# Side-chain swaps in a minibinder against a colicin D immunity domain

The site posed a mixed chemical problem: it was crowded with carboxylates, yet it also exposed aromatic rings, aliphatic side chains and stretches of loop backbone. A binder had to cover the nonpolar patches while compensating polar groups for the water they lost. The target was a colicin D immunity protein domain-containing protein from Mycolicibacterium, and the binder was a helical miniprotein of 78 residues. All structures and binding outcomes were computed, and none was measured.

Target sequence: MIDHEKRLPDIFVYTDLIDRFIENSITASEFESAFLRAIKQEQRILGNPVYPILQELFEDTDAYVSDPSLRTEPEDLDDEQLRACARRARQALREVGYL

Starting binder sequence: MSEEERRRLQELVQIAAMVLLDKFGGLPRPVREVLRPYREGKSPEETLRELIRILEYGDENPEFRRFMEKQELKRRAQ

A model of the two together, with the target as the first chain:
């Protein structure tokens, strides 16, 4: 018997954080801390297409700088730039069958 | 290349990226420049080879030290 209904790992821990941040239920700094911790603690091999999507958002979150006085590089992101990244990641997850 | 071999290579790319993340406390630019084409469809075999080169020789690139210094500054700000 082939189980064709579930080919994607459960990633609620990530989608919950993404949704809360987009909806302003948590701040960008709170999202940064929680999302980076979740990624660093991940022990599953999430595989394609999920992992590349979360990996890109991790890169974006890693570029976020909460203190404006420390945003000294062109690649540094502010709160709204990070929120745009989260929206992009959410859309990509929706396109592969989540949400 | 077989479909199963491709899948295994994709899994190894994830593992390599996670090892690099742990090693540097984040993903410095040289790693991101390897992963971006991979997300756009570049071969997992070629991507893995490039990530392994970073694992082997990345300590010699001063960009990694600069990255880790900036990560430390960000952490102190919070």
């Amino acid at each position: 018997m082939i189980d064709h209904e579930k080919r994607l790992p459960d990633i609620f821990v990530y989608t919950d954080l993404i949704d809360r941040f987009i909806e302003n239920s948590i701040t960008a700094s709170e999202f940064e801390s929680a999302f980076l911790r979740a990624i660093k603690q991940e022990q599953r091999i999430l595989g394609n297409p999920v992992y590349p999507i979360l990996q890109e958002l991790f890169e974006d979150t890693d570029a976020y700088v909460s203190d404006p006085s420390l945003r000294t590089e062109p690649e540094d992101l502010d709160d709204e730039q990070l929120r745009a990244c989260a929206r992009r990641a959410r859309q990509a997850l929706r396109e592969v069958g989540y949400l | 290349m077989s479909e199963e071999e491709r899948r295994r290579l994709q899994e190894l790319v994830q593992i390599a990226a996670m090892v690099l993340l742990d090693k540097f406390g984040g993903l410095p630019r040289p790693v991101r420049e390897v992963l971006r084409p991979y997300r756009e469809g570049k071969s997992p075999e070629e991507t893995l080879r490039e990530l392994i080169r970073i694992l082997e020789y990345g300590d010699e690139n001063p960009e990694f030290r600069r990255f880790m210094e900036k990560q430390e500054l960000k952490r102190r700000a919070q």

In the starting model, binder helix 1 lay against the target loop from Arg44 to Asn48 and the rings of target Tyr51 and Phe58. Helix 2 faced target Gln55, Glu56 and Glu59, while helix 4 reached target Asp62, Val65 and Asp76. Each candidate carried one swap in the binder and was compared with the running best from which it was made.

## p.Ile15Leu

Applied to the starting binder, p.Ile15Leu was predicted to be neutral for binding. Both isomers rested against target Ile45 from helix 1, which suggested that this nonpolar contact tolerated either branching pattern. The swap was not kept.

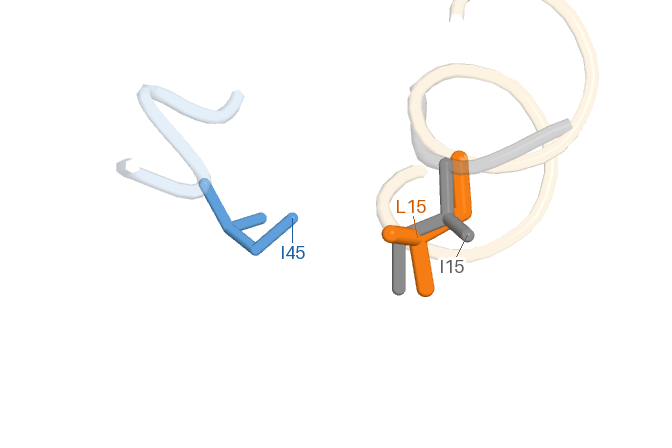
The p.Ile15Leu swap beside target Ile45, with the old side chain gray, the new one orange and the target blue. Throughout, dashed lines are the polar contacts of just the one model drawn; some don't hold up in repeat predictions, and the text doesn't count them.

## p.Gln14Met

In the p.Gln14Met variant, predicted recognition of the target was poorer than in the running best. Binder Gln14, on helix 1, had hydrogen-bonded to the backbone of target Arg44, Leu46 and Gly47. Methionine instead lay against target Ile39, Tyr51, Gln55 and Phe58, and the binder shifted on the surface. The new packing apparently did not repay the lost backbone bonds, and glutamine stayed.

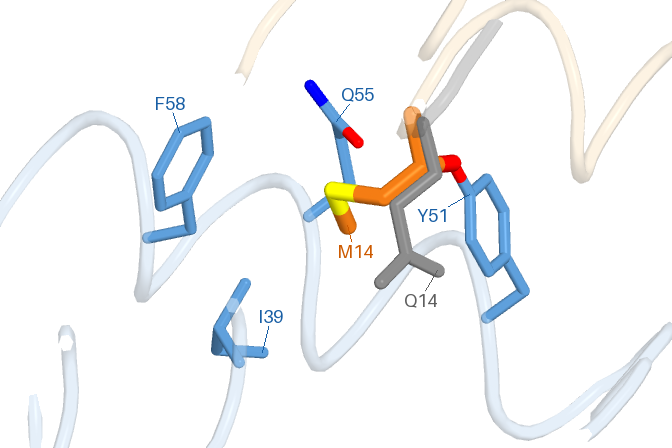
The p.Gln14Met swap with target Ile39, Tyr51, Gln55 and Phe58, the old binder superposed on the new pose.

## p.Lys74Arg

Carrying p.Lys74Arg, the binder was essentially unchanged in predicted binding. Binder Lys74, on helix 4, had bonded to the backbone of target Asp62 and Tyr64 and touched target Val65, whereas arginine only grazed Asp62. Nearby polar links also lapsed, but the backbone of binder Gly25 gained a possibly compensating hydrogen bond to target Lys40. Lysine was retained.

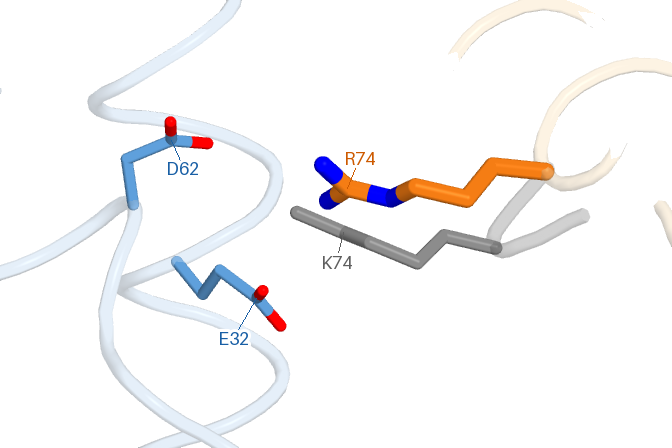
The p.Lys74Arg swap with target Glu32 and Asp62, the old binder superposed on the new pose.

## p.Gln14Glu

The p.Gln14Glu swap was predicted to benefit binding. Glutamate kept the hydrogen bonds to the backbone of target Leu46 and Gly47, gave up the one to target Arg44, and nestled against target Leu46 as well as Ile45 and Tyr51. A carboxylate accepts hydrogen bonds from backbone NH groups more strongly than a neutral amide does, which may explain the gain even on an acidic target. This candidate became the running best.

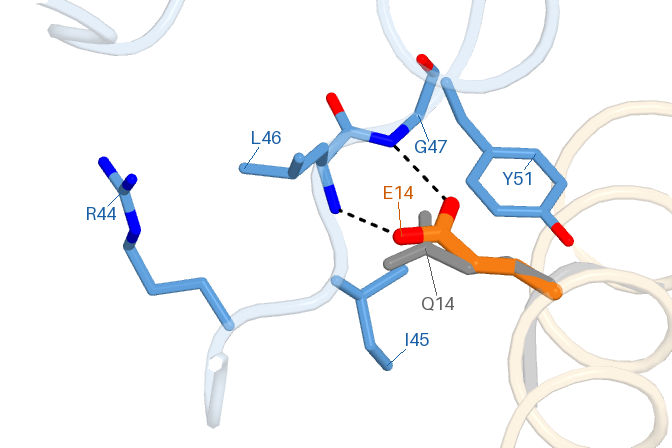
The p.Gln14Glu swap with target Arg44, Ile45, Leu46, Gly47 and Tyr51.

## p.Glu14Phe

In the p.Glu14Phe variant, modelled recognition was far poorer than in the running best. The ring could not hydrogen-bond to the target loop and settled among target Ile39, Tyr51, Leu54 and Gln55. The binder moved, and its Leu35 parted from target Gln55. As with methionine, nonpolar contact seemed a poor substitute for a polar anchor, so Glu14 remained.

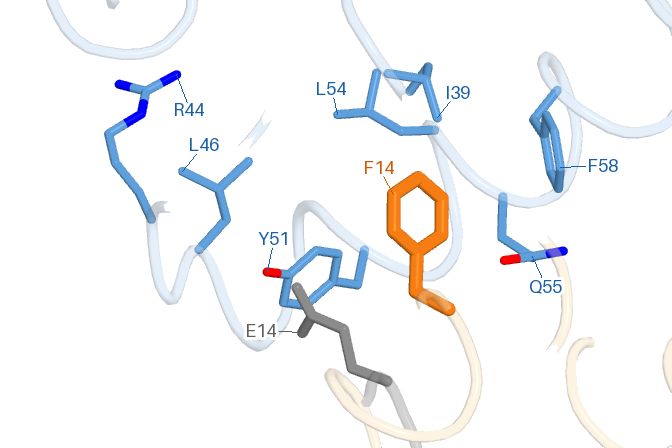
The p.Glu14Phe swap with target residues including Ile39, Leu46, Tyr51, Leu54 and Gln55.

## p.Asp59Glu

With p.Asp59Glu, the binder was about level with the running best in computed binding. Neither acid made a lasting target contact from this position on helix 3, so an extra methylene presumably had little to influence. The swap was not carried forward.

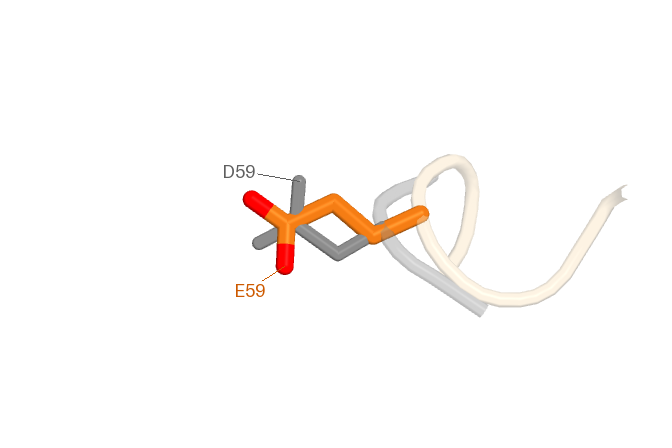
The p.Asp59Glu swap, with no target residue near enough to be drawn.

## p.Lys74Arg on the Glu14 background

Applied to the Glu14 binder, p.Lys74Arg was again predicted to be neutral. Here lysine had formed a salt bridge with target Glu32 in addition to its backbone bonds, while arginine found no stable partner. Binder Gln10 regained contact with target Asn48, but the contacts did not explain why the losses cost so little. The running best stood.

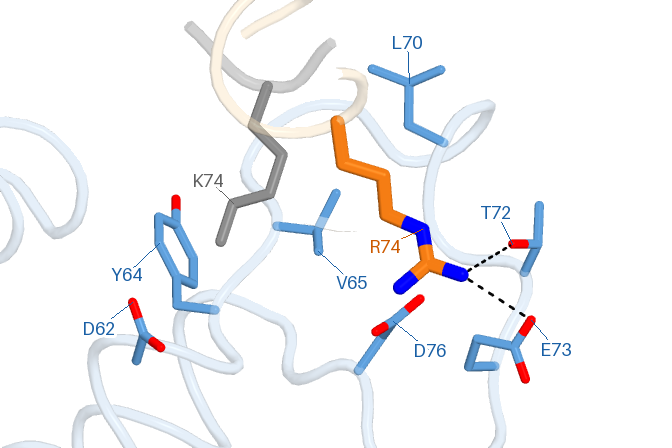
The p.Lys74Arg swap with target residues including Asp62, Tyr64 and Val65.

## p.Lys74Phe

Predicted recognition in the p.Lys74Phe variant was far poorer than in the running best. The binder could no longer be placed reliably, so no new contacts could be assigned. Phenylalanine removed both the charge facing target Glu32 and the donor serving the target backbone. Since arginine had been tolerated, the position appeared to prefer a flexible cation to a nonpolar ring. The swap was dropped.

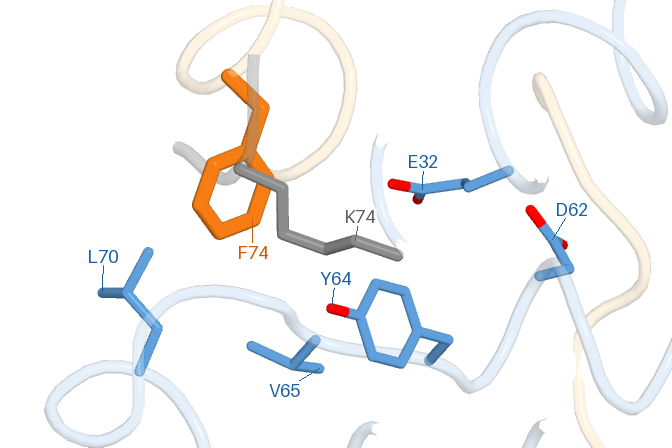
The p.Lys74Phe variant superposed on the earlier pose, with target Glu32, Asp62, Tyr64, Val65 and Leu70.

## p.Leu35Asn

Carrying p.Leu35Asn, the binder was severely impaired in predicted binding. Binder Leu35, on helix 2, had leaned on target Gln55, and the variant yielded no trustworthy arrangement of the complex. Asparagine is more polar and costlier to remove from water, so it may have spoiled the local packing or unsettled the helix. Leucine was kept.

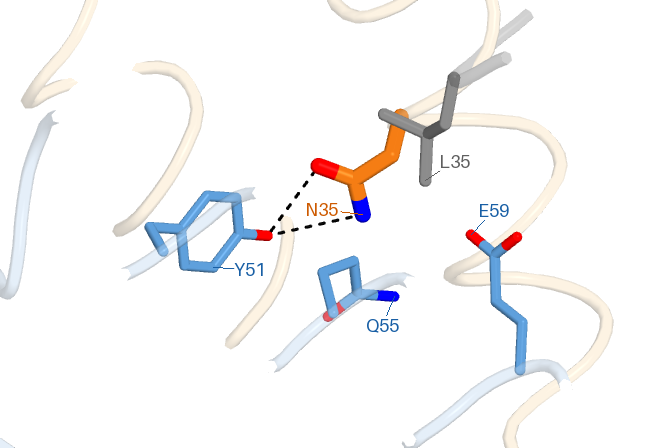
The p.Leu35Asn swap with target Tyr51, Gln55 and Glu59.

## p.Arg39Lys

The p.Arg39Lys swap was predicted to be strongly detrimental. Binder Arg39, on helix 2, had formed salt bridges with target Glu56 and Glu59 and a hydrogen bond with target Gln55. Lysine kept the bridges but not that bond, and the pairings of binder Arg32 with target Glu75 and binder Lys74 with target Glu32 disappeared. Charge alone seemed insufficient without the broad, planar guanidinium group, and arginine stayed.

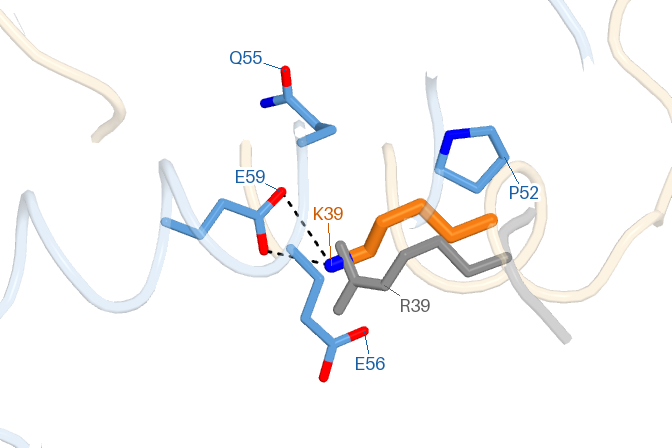
The p.Arg39Lys swap with target Pro52, Gln55, Glu56 and Glu59.

## p.Arg39Glu

In the p.Arg39Glu variant, computed recognition fell far below that of the running best. The hydrogen bond to target Gln55 was again lost, and a carboxylate now sat close to target Glu56 and Glu59, probably turning attraction into repulsion. Binder Arg36 took over salt bridges to those acids without rescuing the candidate, which was set aside.

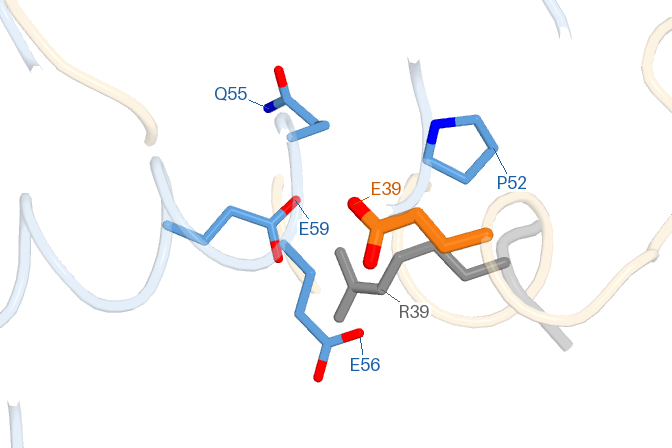
The p.Arg39Glu swap with target Pro52, Gln55, Glu56 and Glu59.

## p.Arg29Glu

Bearing p.Arg29Glu, the binder was expected to bind about as well as the running best. Binder Arg29, also on helix 2, had paired with target Glu75. Glutamate made no persistent contact, and binder Arg32 lost its bridge to the same acid. These ion pairs with a target loop apparently contributed little, perhaps because water screened them. The swap was not adopted.

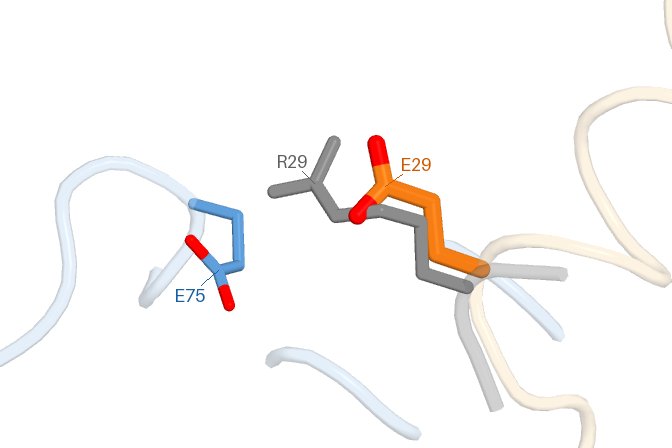
The p.Arg29Glu swap with target Glu75.

## p.Arg66Phe

Applied to the running best, p.Arg66Phe was predicted to be neutral. The salt bridge from this helix 4 position to target Glu73 vanished, and the ring found no steady place on the target. This ion pair with a loop also appeared dispensable, but the swap offered no advantage and was left behind.

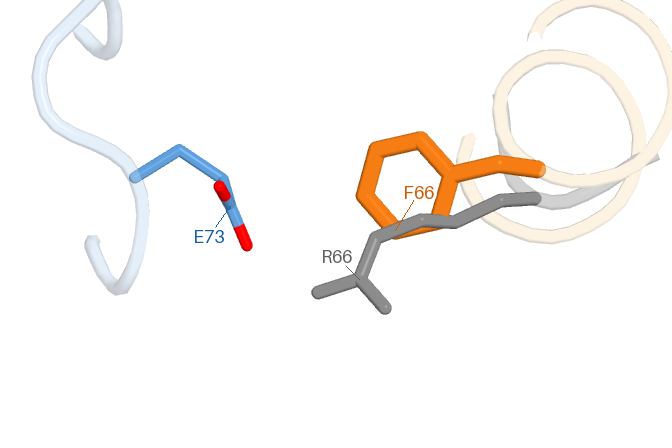
The p.Arg66Phe swap with target Glu73.

## p.Phe67Tyr

In the p.Phe67Tyr variant, predicted recognition improved over the running best. Binder Phe67, on helix 4, had scarcely reached target Asp62, whereas tyrosine lay against it and formed a hydrogen bond. Binder Gln71 gave up its own bond to that aspartate, and binder Met18 met target Gln43. A hydroxyl held on a rigid ring plausibly served the carboxylate better than a flexible amide had. The swap joined Glu14 in the new running best.

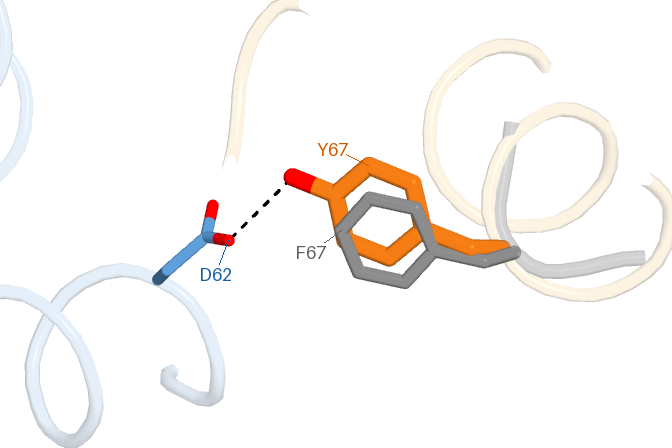
The p.Phe67Tyr swap with target Asp62.

## p.Glu14Leu

Carrying p.Glu14Leu, the binder was greatly impaired in modelled binding. Leucine had no means of keeping the hydrogen bonds to the backbone of target Leu46 and Gly47, and the binder's placement became uncertain. Together with methionine and phenylalanine, this result pointed to a need for a good hydrogen-bond acceptor here. Glutamate was retained.

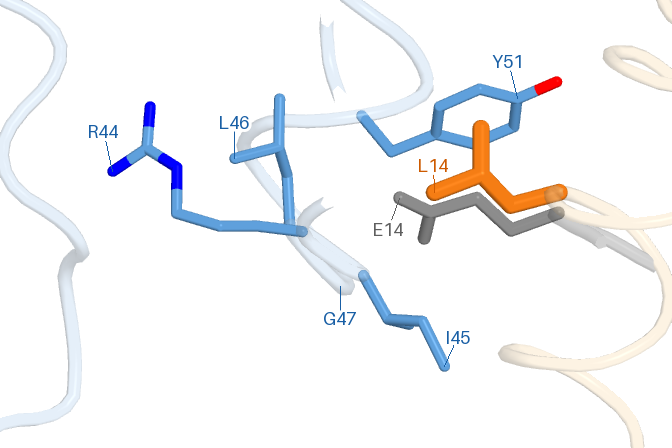
The p.Glu14Leu variant superposed on the earlier pose, with target Arg44, Ile45, Leu46, Gly47 and Tyr51.

## p.Gln10Glu

The p.Gln10Glu swap was predicted to leave binding about the same. Both side chains merely brushed target Asn48 from helix 1. The same change from amide to acid had helped one helical turn away, so that benefit probably reflected local partners more than added negative charge. Glutamine stayed.

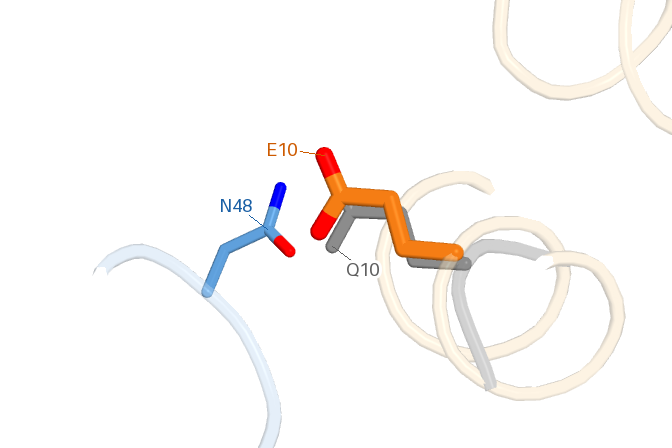
The p.Gln10Glu swap with target Asn48.

## p.Lys70Ala

In the p.Lys70Ala variant, predicted recognition was poorer than in the running best. Binder Lys70, on helix 4, had hydrogen-bonded to the backbone of target Leu70 and formed a salt bridge with target Asp76. Alanine could do neither. With no contact changes elsewhere, the decline most likely came from these losses, although their shares could not be separated. Lysine was kept.

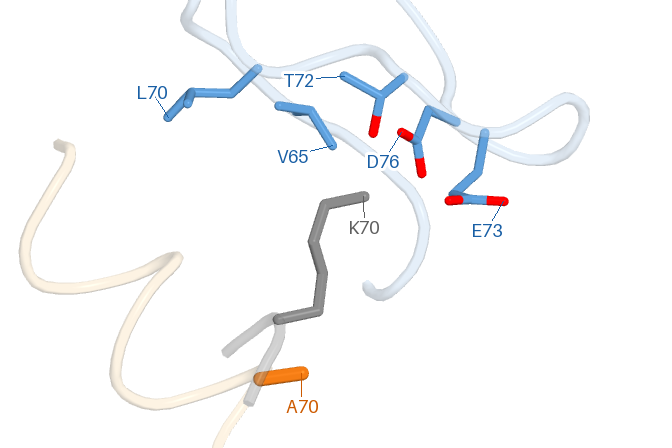
The p.Lys70Ala swap with target Val65, Leu70, Thr72, Glu73 and Asp76.

## p.Glu11Trp

With p.Glu11Trp, the binder was effectively unchanged in computed binding. Glutamate had rested on target Ile45 from helix 1, and the much larger indole did the same without finding further partners. Extra nonpolar bulk seemed to add nothing here, and the swap was not taken up.

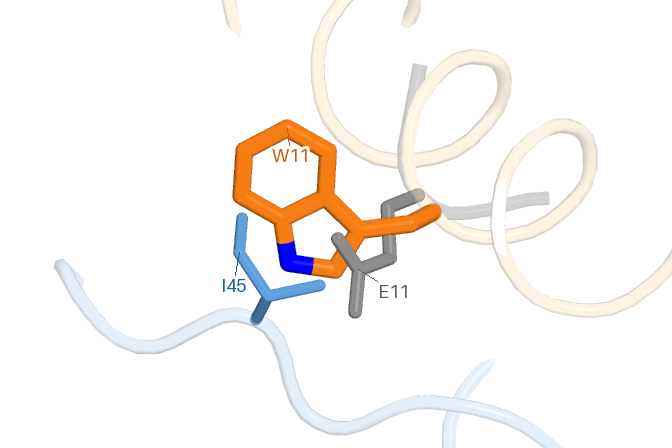
The p.Glu11Trp swap with target Ile45.

## p.Leu21Ile

Applied to the running best, p.Leu21Ile was predicted to be beneficial. Both isomers contacted target Lys40 and Phe58, but other contacts along helix 1 changed. Binder Gln10 closed on target Asn48, binder Ala17 met target Tyr51, and binder Met18 moved from target Gln43 to Ile39. Branching nearer the backbone may have let the helix sit more snugly on the nonpolar patch. The swap was carried forward.

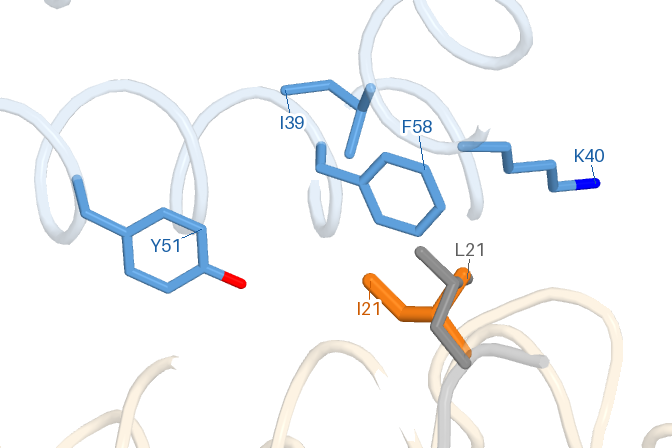
The p.Leu21Ile swap with target Ile39, Lys40, Tyr51 and Phe58.

## p.Gln14Glu + p.Leu21Ile + p.Phe67Tyr

The highest-ranked candidate of the series carried p.Gln14Glu + p.Leu21Ile + p.Phe67Tyr. Its predicted binding was far better than that of the starting binder, and its interface was modelled with confidence.

Final binder sequence: MSEEERRRLQELVEIAAMVLIDKFGGLPRPVREVLRPYREGKSPEETLRELIRILEYGDENPEFRRYMEKQELKRRAQ

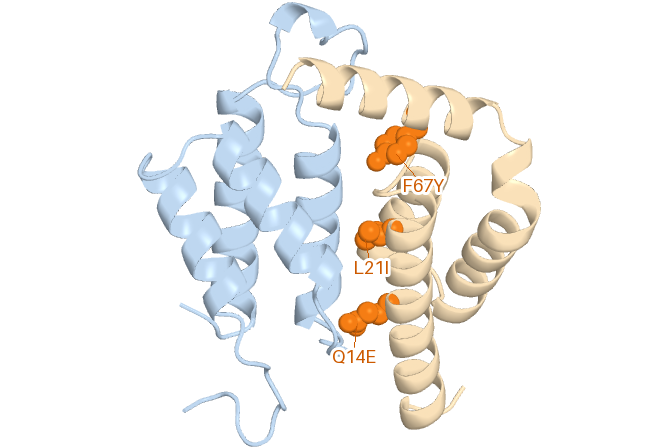
The final complex, with the target pale blue, the binder pale orange and the side chains that differ from the start as orange spheres.

## What the predictions favored

On binder helix 1, the predictions favored a hydrogen-bond acceptor at position 14, glutamate over glutamine, facing the backbone of target Leu46 and Gly47. They also preferred isoleucine to leucine at position 21, beside target Lys40 and Phe58. On helix 2, they favored leucine at position 35 against target Gln55, and arginine at position 39 to engage target Gln55, Glu56 and Glu59 together. On helix 4, they favored tyrosine at position 67 for target Asp62, lysine at position 70 for target Leu70 and Asp76, and either lysine or arginine at position 74.

Binder positions 10, 11, 15, 29, 59 and 66 each tolerated the one alternative tried, even where a salt bridge was lost. The binder changes to avoid, by these predictions, were nonpolar side chains at position 14, asparagine at 35, lysine or glutamate at 39, truncation to alanine at 70 and phenylalanine at 74. Overall, the models favored precisely placed donors and acceptors around a well-fitted nonpolar contact, and gave no consistent reward for added positive charge or hydrophobic bulk.